The surface covered by this antibody Fv lies on the C-terminal domain of human glutathione S-transferase P. It is made of helices and adjoining loops, with many hydrophobic side chains and a few acidic ones.

Target sequence: DQQEAALVDMVNDGVEDLRCKYISLIYTNYEAGKDDYVKALPGQLKPFETLLSQNQGGKTFIVGDQISFADYNLLDLLLIHEVLAPGCLDAFPLLSAYVGRLSARPKLKAFLASPEYVNLPI

Starting antibody: VH: QVQLVQSGAEVKKPGASVKVSCKAFGYTFTYHAIHWVRQAPGQGLEWVGWIRPKYGLTNYAQKFQGRVTMTRDTSISTAYMELSRLRSDDTAVYYCARQNPGPPLLFELDYWGQGTMVTVSS VL: DIQMTQSPSSVSASVGDRVTIACRASQSIYKFLNWYQQRPGKAPQLLIYAASNLQSGVPSRFSGSGSGTDFTLTINSLQPEDFATYYCQQGVYGTVTFGGGTKLEIK

Folding the sequences together gives this model.
Amino acid sequence: DQQEAALVDMVNDGVEDLRCKYISLIYTNYEAGKDDYVKALPGQLKPFETLLSQNQGGKTFIVGDQISFADYNLLDLLLIHEVLAPGCLDAFPLLSAYVGRLSARPKLKAFLASPEYVNLPI
Amino acid sequence: QVQLVQSGAEVKKPGASVKVSCKAFGYTFTYHAIHWVRQAPGQGLEWVGWIRPKYGLTNYAQKFQGRVTMTRDTSISTAYMELSRLRSDDTAVYYCARQNPGPPLLFELDYWGQGTMVTVSS
Amino acid sequence: DIQMTQSPSSVSASVGDRVTIACRASQSIYKFLNWYQQRPGKAPQLLIYAASNLQSGVPSRFSGSGSGTDFTLTINSLQPEDFATYYCQQGVYGTVTFGGGTKLEIK
């Protein structure tokens, strides 16, 4: 509905904000900036843990009771950060469970292994 | 001390399957992707795919789609690669290698197993 | 997929020489290029990551440079233990590709 669509847009904007910081680190300042970026990362991830906790106790999806583009976008963001900083989700039990749950879905697991996903820039 | 120890040499007939294991020591197994790379006698290195052990996510080279399956058992820090419908040109040394944390698309392979010779002959 | 062209395919040099090995990517890979050394009968070993960073334990006579599509590995003051095959490797755009290798023989 319209309220859920607005929430999806808000989540996508938040995901894009962190993704832009990630891209800036990787391509312009990685060696000099990586320690500070990783130090700040818990604060950047906490809003997503909070949002997840506010939707059915974090047991379903980021918005509503059906998977949406916001889940794909957030999942990708979380997965790339676990490569950059392994263990970064250890302090966020809902995000950790969310990644595990979504990654186990057959269609999503196939998508994450597909040329379409692995060929995405960045 | 980081170490990857692979299972022993295998001799197989065309049409059979082979499953090679790679046991990890000295680091947190779920923090690092494991790549599989093969080398036919006298030839260069050929990437087969990777597995991210934390979630079991995989990505396979196009050439091996439909014939390779990568799995892991996190309780014993072991990754597996199974290659089915073997042909004589699958004869090669198969290496597992650990991906170091960092930029997701760097794919630096910092520690390698000793290799497992798989011979496919009629 | 990105094609990695490595040259020369082999080179013969003397102890103490300076050797340069080239690697060219078919598309830009920024600095996401790694170099490996493989001695006969052994697994490859990481030498240089992200074009120019020496892996821990690698002698300083090894260096790497380049970005975009053109990369080089340089060995200053070649030693007998440097007899090996060298591979470049990238993983940008979803698949990992190795160069064809450069076999370094010491005269």

Numbering runs sequentially along each chain, not by an antibody scheme. Antibody residues are marked heavy or light. All structures and binding effects here come from computation, not experiment. Each design is made from and compared with the reference, the best design so far.

## Heavy H32Y

What does heavy H32Y do in CDR-H1?

It is predicted to be neutral, so the starting antibody remains the reference. Neither histidine nor tyrosine makes a lasting contact with the target, which probably explains the indifference.

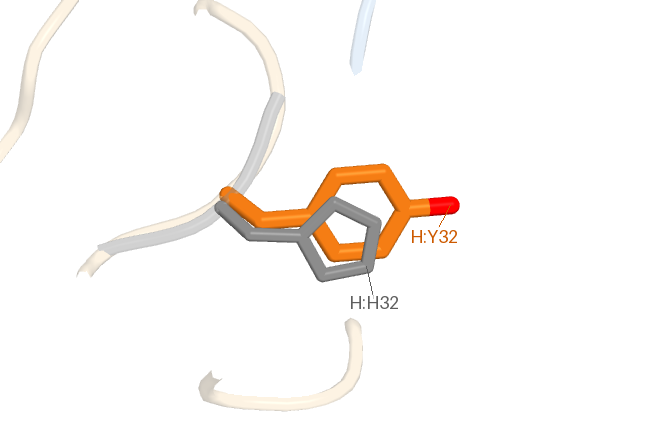
Heavy H32Y, old side chain in gray and new in orange, with no target residue (blue in these close-ups) near enough to draw. Throughout, dashed lines are the polar contacts of just the one model drawn; a bond that most other predictions lack is treated as absent in the text.

## Heavy L105W, light N53R

What follows from pairing heavy L105W in CDR-H3 with light N53R in CDR-L2?

This design is predicted to bind more tightly and becomes the reference. The leucine rests against target I122 alone, while the broader tryptophan covers L120, P121 and I122. The asparagine has no stable partner, but the longer, positive arginine forms a salt bridge with target E31. Heavy P104 also gains contact with target I122, and light Y93 with target N119. Either mutation, or both, could supply the benefit.

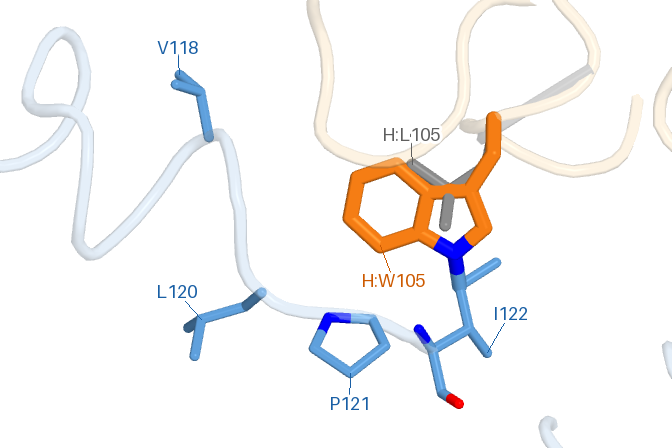
Heavy L105W beside target V118, L120, P121 and I122.

## Heavy L57H, heavy P103I

How does the antibody fare with heavy L57H in CDR-H2 and heavy P103I in CDR-H3?

It is far less likely to bind, by the model, and both mutations are dropped. In the reference, the leucine sits against target L79, S103 and L112, and the proline against target I26 and Y30. The mutant cannot be placed reliably, so its contacts are unknown. Polar histidine may suit the largely hydrophobic patch poorly, or losing proline may loosen the loop.

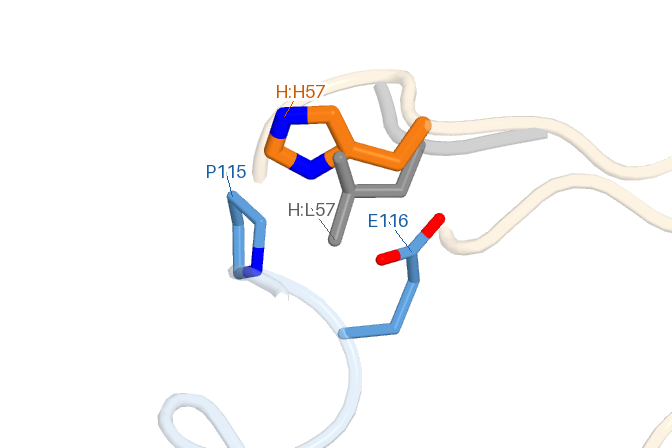
Heavy L57H near target P115 and E116, with the old antibody laid onto the new pose.

## Heavy P101I, heavy G102I

What happens when heavy P101I and G102I put adjacent isoleucines in CDR-H3?

The pair is predicted to be severely damaging, and the reference stands. Beforehand, the proline meets target P86 and the glycine makes a backbone-to-backbone hydrogen bond with target V83. Afterward, no dependable binding arrangement emerges. Two branched side chains may disturb a turn shaped by proline and glycine, though their effects cannot be separated.

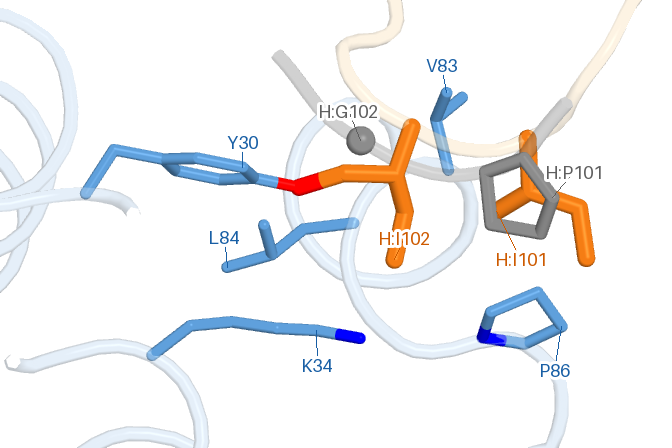
Heavy P101I and G102I with target Y30, K34, V83, L84 and P86.

## Heavy G102A, heavy P104F

How does the same loop respond to heavy G102A with P104F?

The modelled interface deteriorates sharply, and neither mutation is kept. The reference has the glycine bonded to target V83 and the proline against target Y22 and I122, whereas the mutant's position is uncertain. Alanine allows fewer backbone angles than glycine, and phenylalanine is much bulkier than proline, so either could spoil the fit.

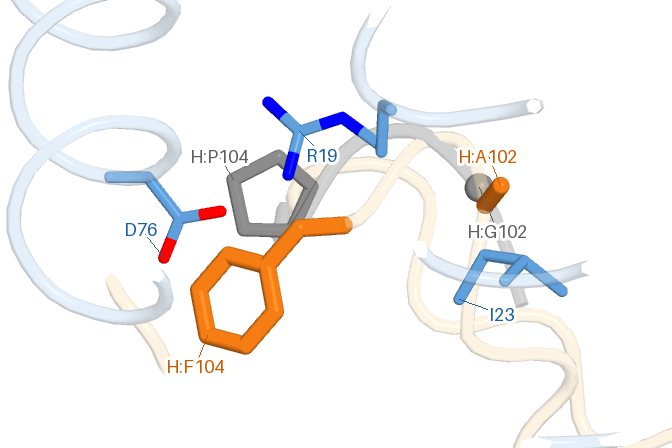
Heavy P104F and G102A near target R19, I23 and D76, with the old antibody laid onto the new pose.

## Light Y93G

What is the effect of light Y93G, which removes a ring from CDR-L3?

The mutation is predicted to be tolerated, leaving the reference unchanged. Tyrosine contacts target N119 and P121 and shares a backbone hydrogen bond with N119; glycine only grazes target V118. Heavy R52 also loses its hydrogen bond to target L79, and heavy W105 its contact with target I122, while heavy K54 gains packing against target E82. The ring appears dispensable despite its contacts.

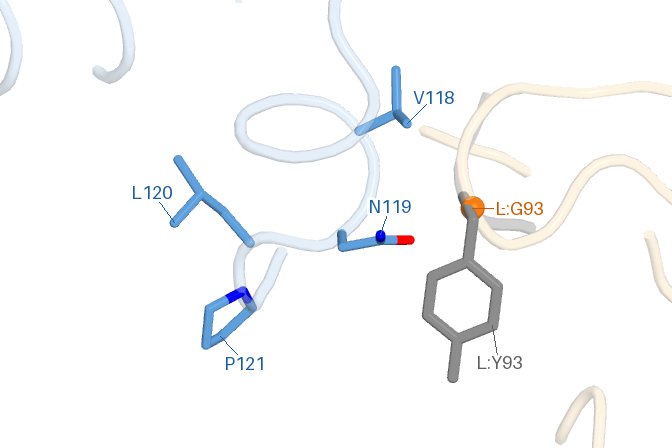
Light Y93G beside target V118, N119, L120 and P121.

## Light Y30K, light R53N

Where does light Y30K in CDR-L1 lead when combined with the reversal light R53N?

Predicted binding is about the same, and the reference is retained. Lysine keeps the tyrosine's contact with target Y27 but not its hydrogen bond to that backbone, and asparagine gives up the salt bridge to target E31. Among other shifts, heavy W105 gains target I26 and Y27, which may compensate. Neither lost bond seems essential.

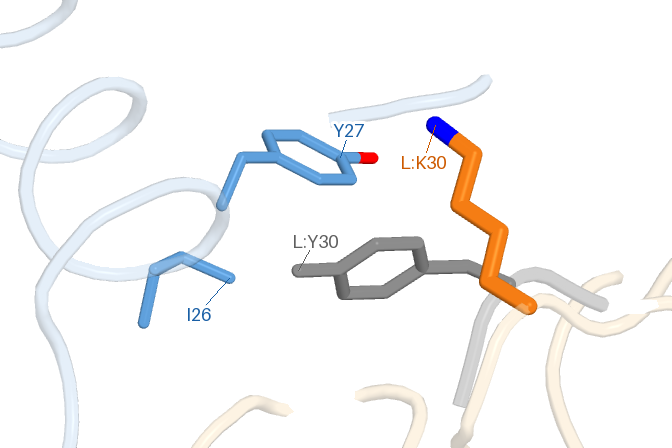
Light Y30K next to target I26 and Y27.

## Heavy T58L, light Y30S

Does heavy T58L in CDR-H2, together with light Y30S, make a difference?

The combination is predicted to be neutral and is not carried forward. Heavy position 58 only brushes target A113 with either side chain. Serine still contacts target Y27, without the hydrogen bond. Light position 30 thus seems permissive, although new light-chain contacts with target V118, P121 and I122 could mask a cost.

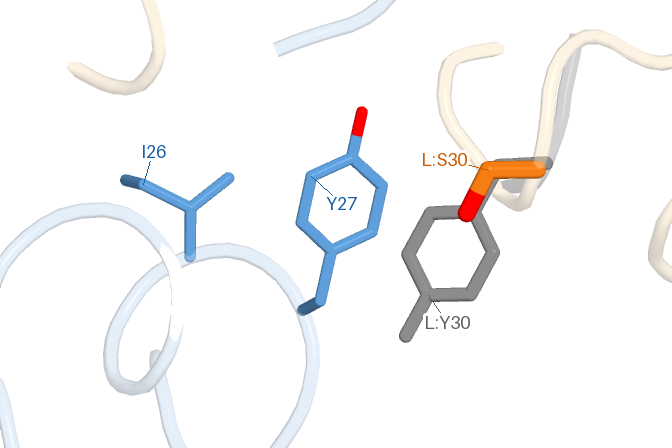
Light Y30S next to target I26 and Y27.

## Heavy W105P, heavy F107I

What comes of replacing two CDR-H3 aromatics through heavy W105P and F107I?

The modelled interface improves slightly, making this the reference. Where tryptophan covers target L120, P121 and I122, proline touches I26 and I122. Heavy position 107 has no persistent target contact before or after. Proline might steady the loop, but its share of the gain is unknown. A large ring seems unnecessary at heavy position 105.

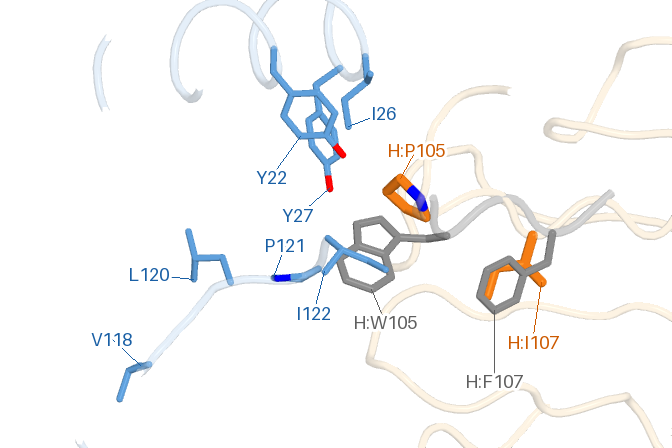
Heavy W105P and F107I with target residues including I26, L120, P121 and I122.

## Heavy Y31T, light F32N

How do smaller polar residues perform in heavy Y31T (CDR-H1) and light F32N (CDR-L1)?

The design is predicted to bind much more weakly and is set aside. In the reference, the tyrosine lies over target P86 and G87 and hydrogen-bonds to D90, while the phenylalanine meets target Y27. The mutant has no trustworthy pose. Its short side chains probably cannot replace the rings' reach and flat surfaces, though either loss could dominate.

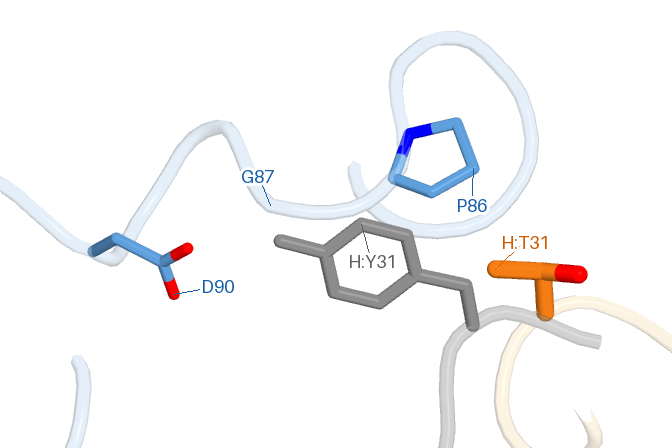
Heavy Y31T with target P86, G87 and D90.

## Heavy K54R, heavy G102A

What if heavy K54R in CDR-H2 accompanies heavy G102A?

Together they are predicted to be strongly deleterious, so the reference holds. Arginine preserves the lysine's salt bridges to target E82 and D90. Alanine, however, loses the backbone bond to target V83 and only skims V83 and Y30. Despite some new contacts elsewhere, heavy Y31 and R52 lose their hydrogen bonds too. Every design replacing heavy G102 fares far worse, making alanine the likelier cause, but that mutation is never tested alone.

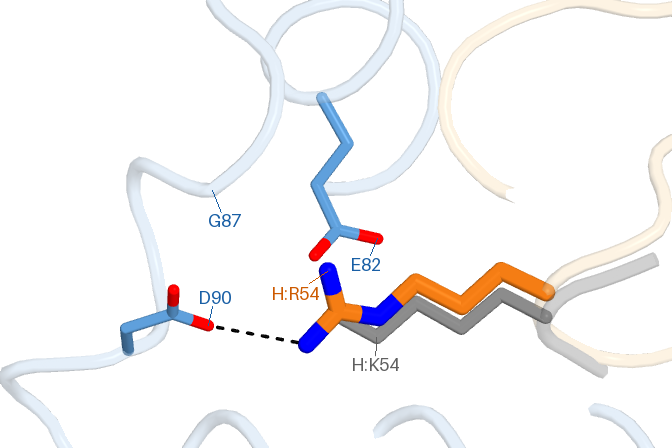
Heavy K54R with target E82, G87 and D90.

## Heavy P103M, light V92M

What do two methionines, heavy P103M and light V92M in CDR-L3, bring?

By the model, the antibody is about as likely to bind as before, and the reference stays. The heavy-chain methionine keeps the proline's contacts with target I26 and Y30, while light position 92 remains marginal. Heavy R52 and Y55 lose some contacts, and heavy Q65 gains a hydrogen bond to target A113. A flexible hydrophobic side chain can apparently stand in for this proline.

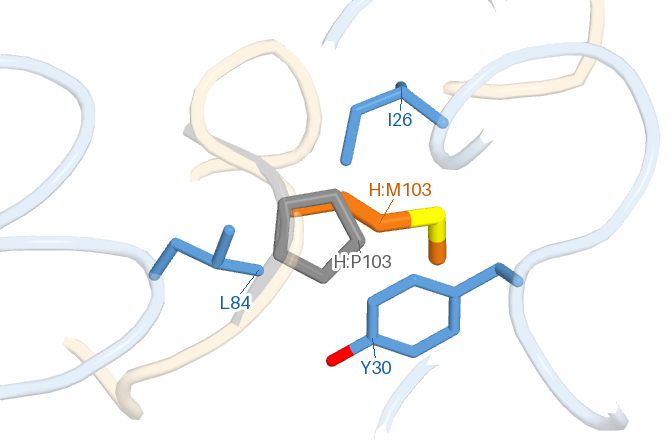
Heavy P103M among target I26, Y30 and L84.

## Heavy R52Y, light R53I

What results from exchanging two arginines, by heavy R52Y in CDR-H2 and light R53I?

Binding is predicted to be weaker, and the design is discarded. Heavy R52 lies against target L79 and hydrogen-bonds to its backbone, whereas tyrosine scarcely reaches target E82. At light position 53, packing against target E31 fades to a graze. Light Y30 also loses its bond to target Y27. Since an earlier design tolerates losing light R53, the heavy mutation is the stronger suspect, though isoleucine may have its own cost.

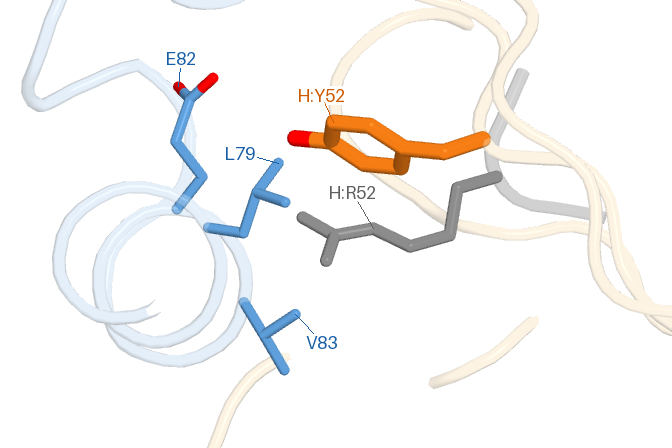
Heavy R52Y beside target L79, E82 and V83.

## Heavy A33N

How does heavy A33N in CDR-H1 affect the design?

It is predicted to be slightly beneficial and joins the reference. Neither alanine nor asparagine touches the target consistently, so the contacts do not explain the gain.

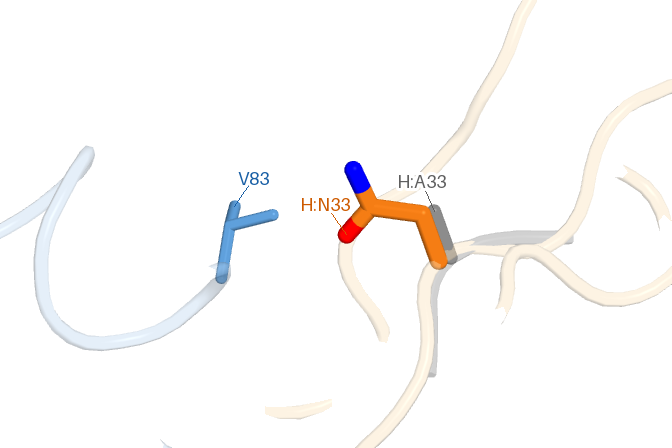
Heavy A33N near target V83.

## What the predictions favor

The best design carries heavy A33N, L105P and F107I with light N53R. It is predicted to bind far more tightly than the start, through a confidently modelled interface.

Final antibody: VH: QVQLVQSGAEVKKPGASVKVSCKAFGYTFTYHNIHWVRQAPGQGLEWVGWIRPKYGLTNYAQKFQGRVTMTRDTSISTAYMELSRLRSDDTAVYYCARQNPGPPPLIELDYWGQGTMVTVSS VL: DIQMTQSPSSVSASVGDRVTIACRASQSIYKFLNWYQQRPGKAPQLLIYAASRLQSGVPSRFSGSGSGTDFTLTINSLQPEDFATYYCQQGVYGTVTFGGGTKLEIK

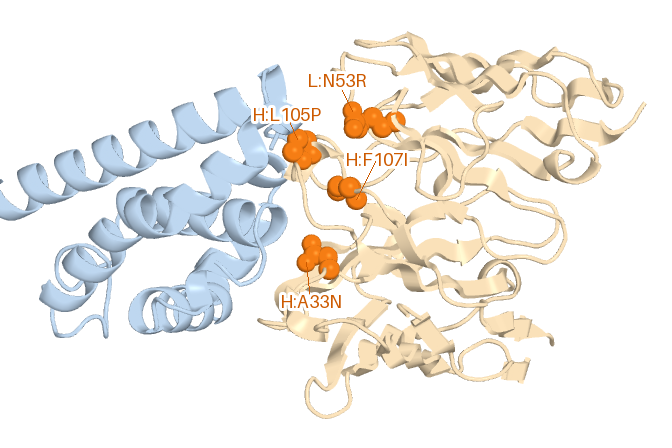
The whole final complex, with the target pale blue, the antibody pale orange and side chains that differ from the start as orange spheres.

The predictions favor compact CDR-H3 residues against the target's hydrophobic surface: glycine at heavy 102, bonded to the backbone of target V83, with prolines at heavy 101, 103, 104 and 105 meeting target P86, I26, Y30, Y22 and I122. Methionine also serves at heavy 103.

Around that loop, they favor aromatics at heavy 31 and light 32, arginine at heavy 52 and leucine at heavy 57. A positive residue at heavy 54 and the unmutated heavy Y55 engage target E82. Light R53 pairs with target E31 but appears replaceable, as do the tyrosines at light 30 and 93.

The changes to avoid, all inferred from paired mutations, are replacing heavy G102, adding bulk at heavy 101 or 104, trading heavy R52 for tyrosine, and putting polar residues in place of heavy Y31, heavy L57 or light F32.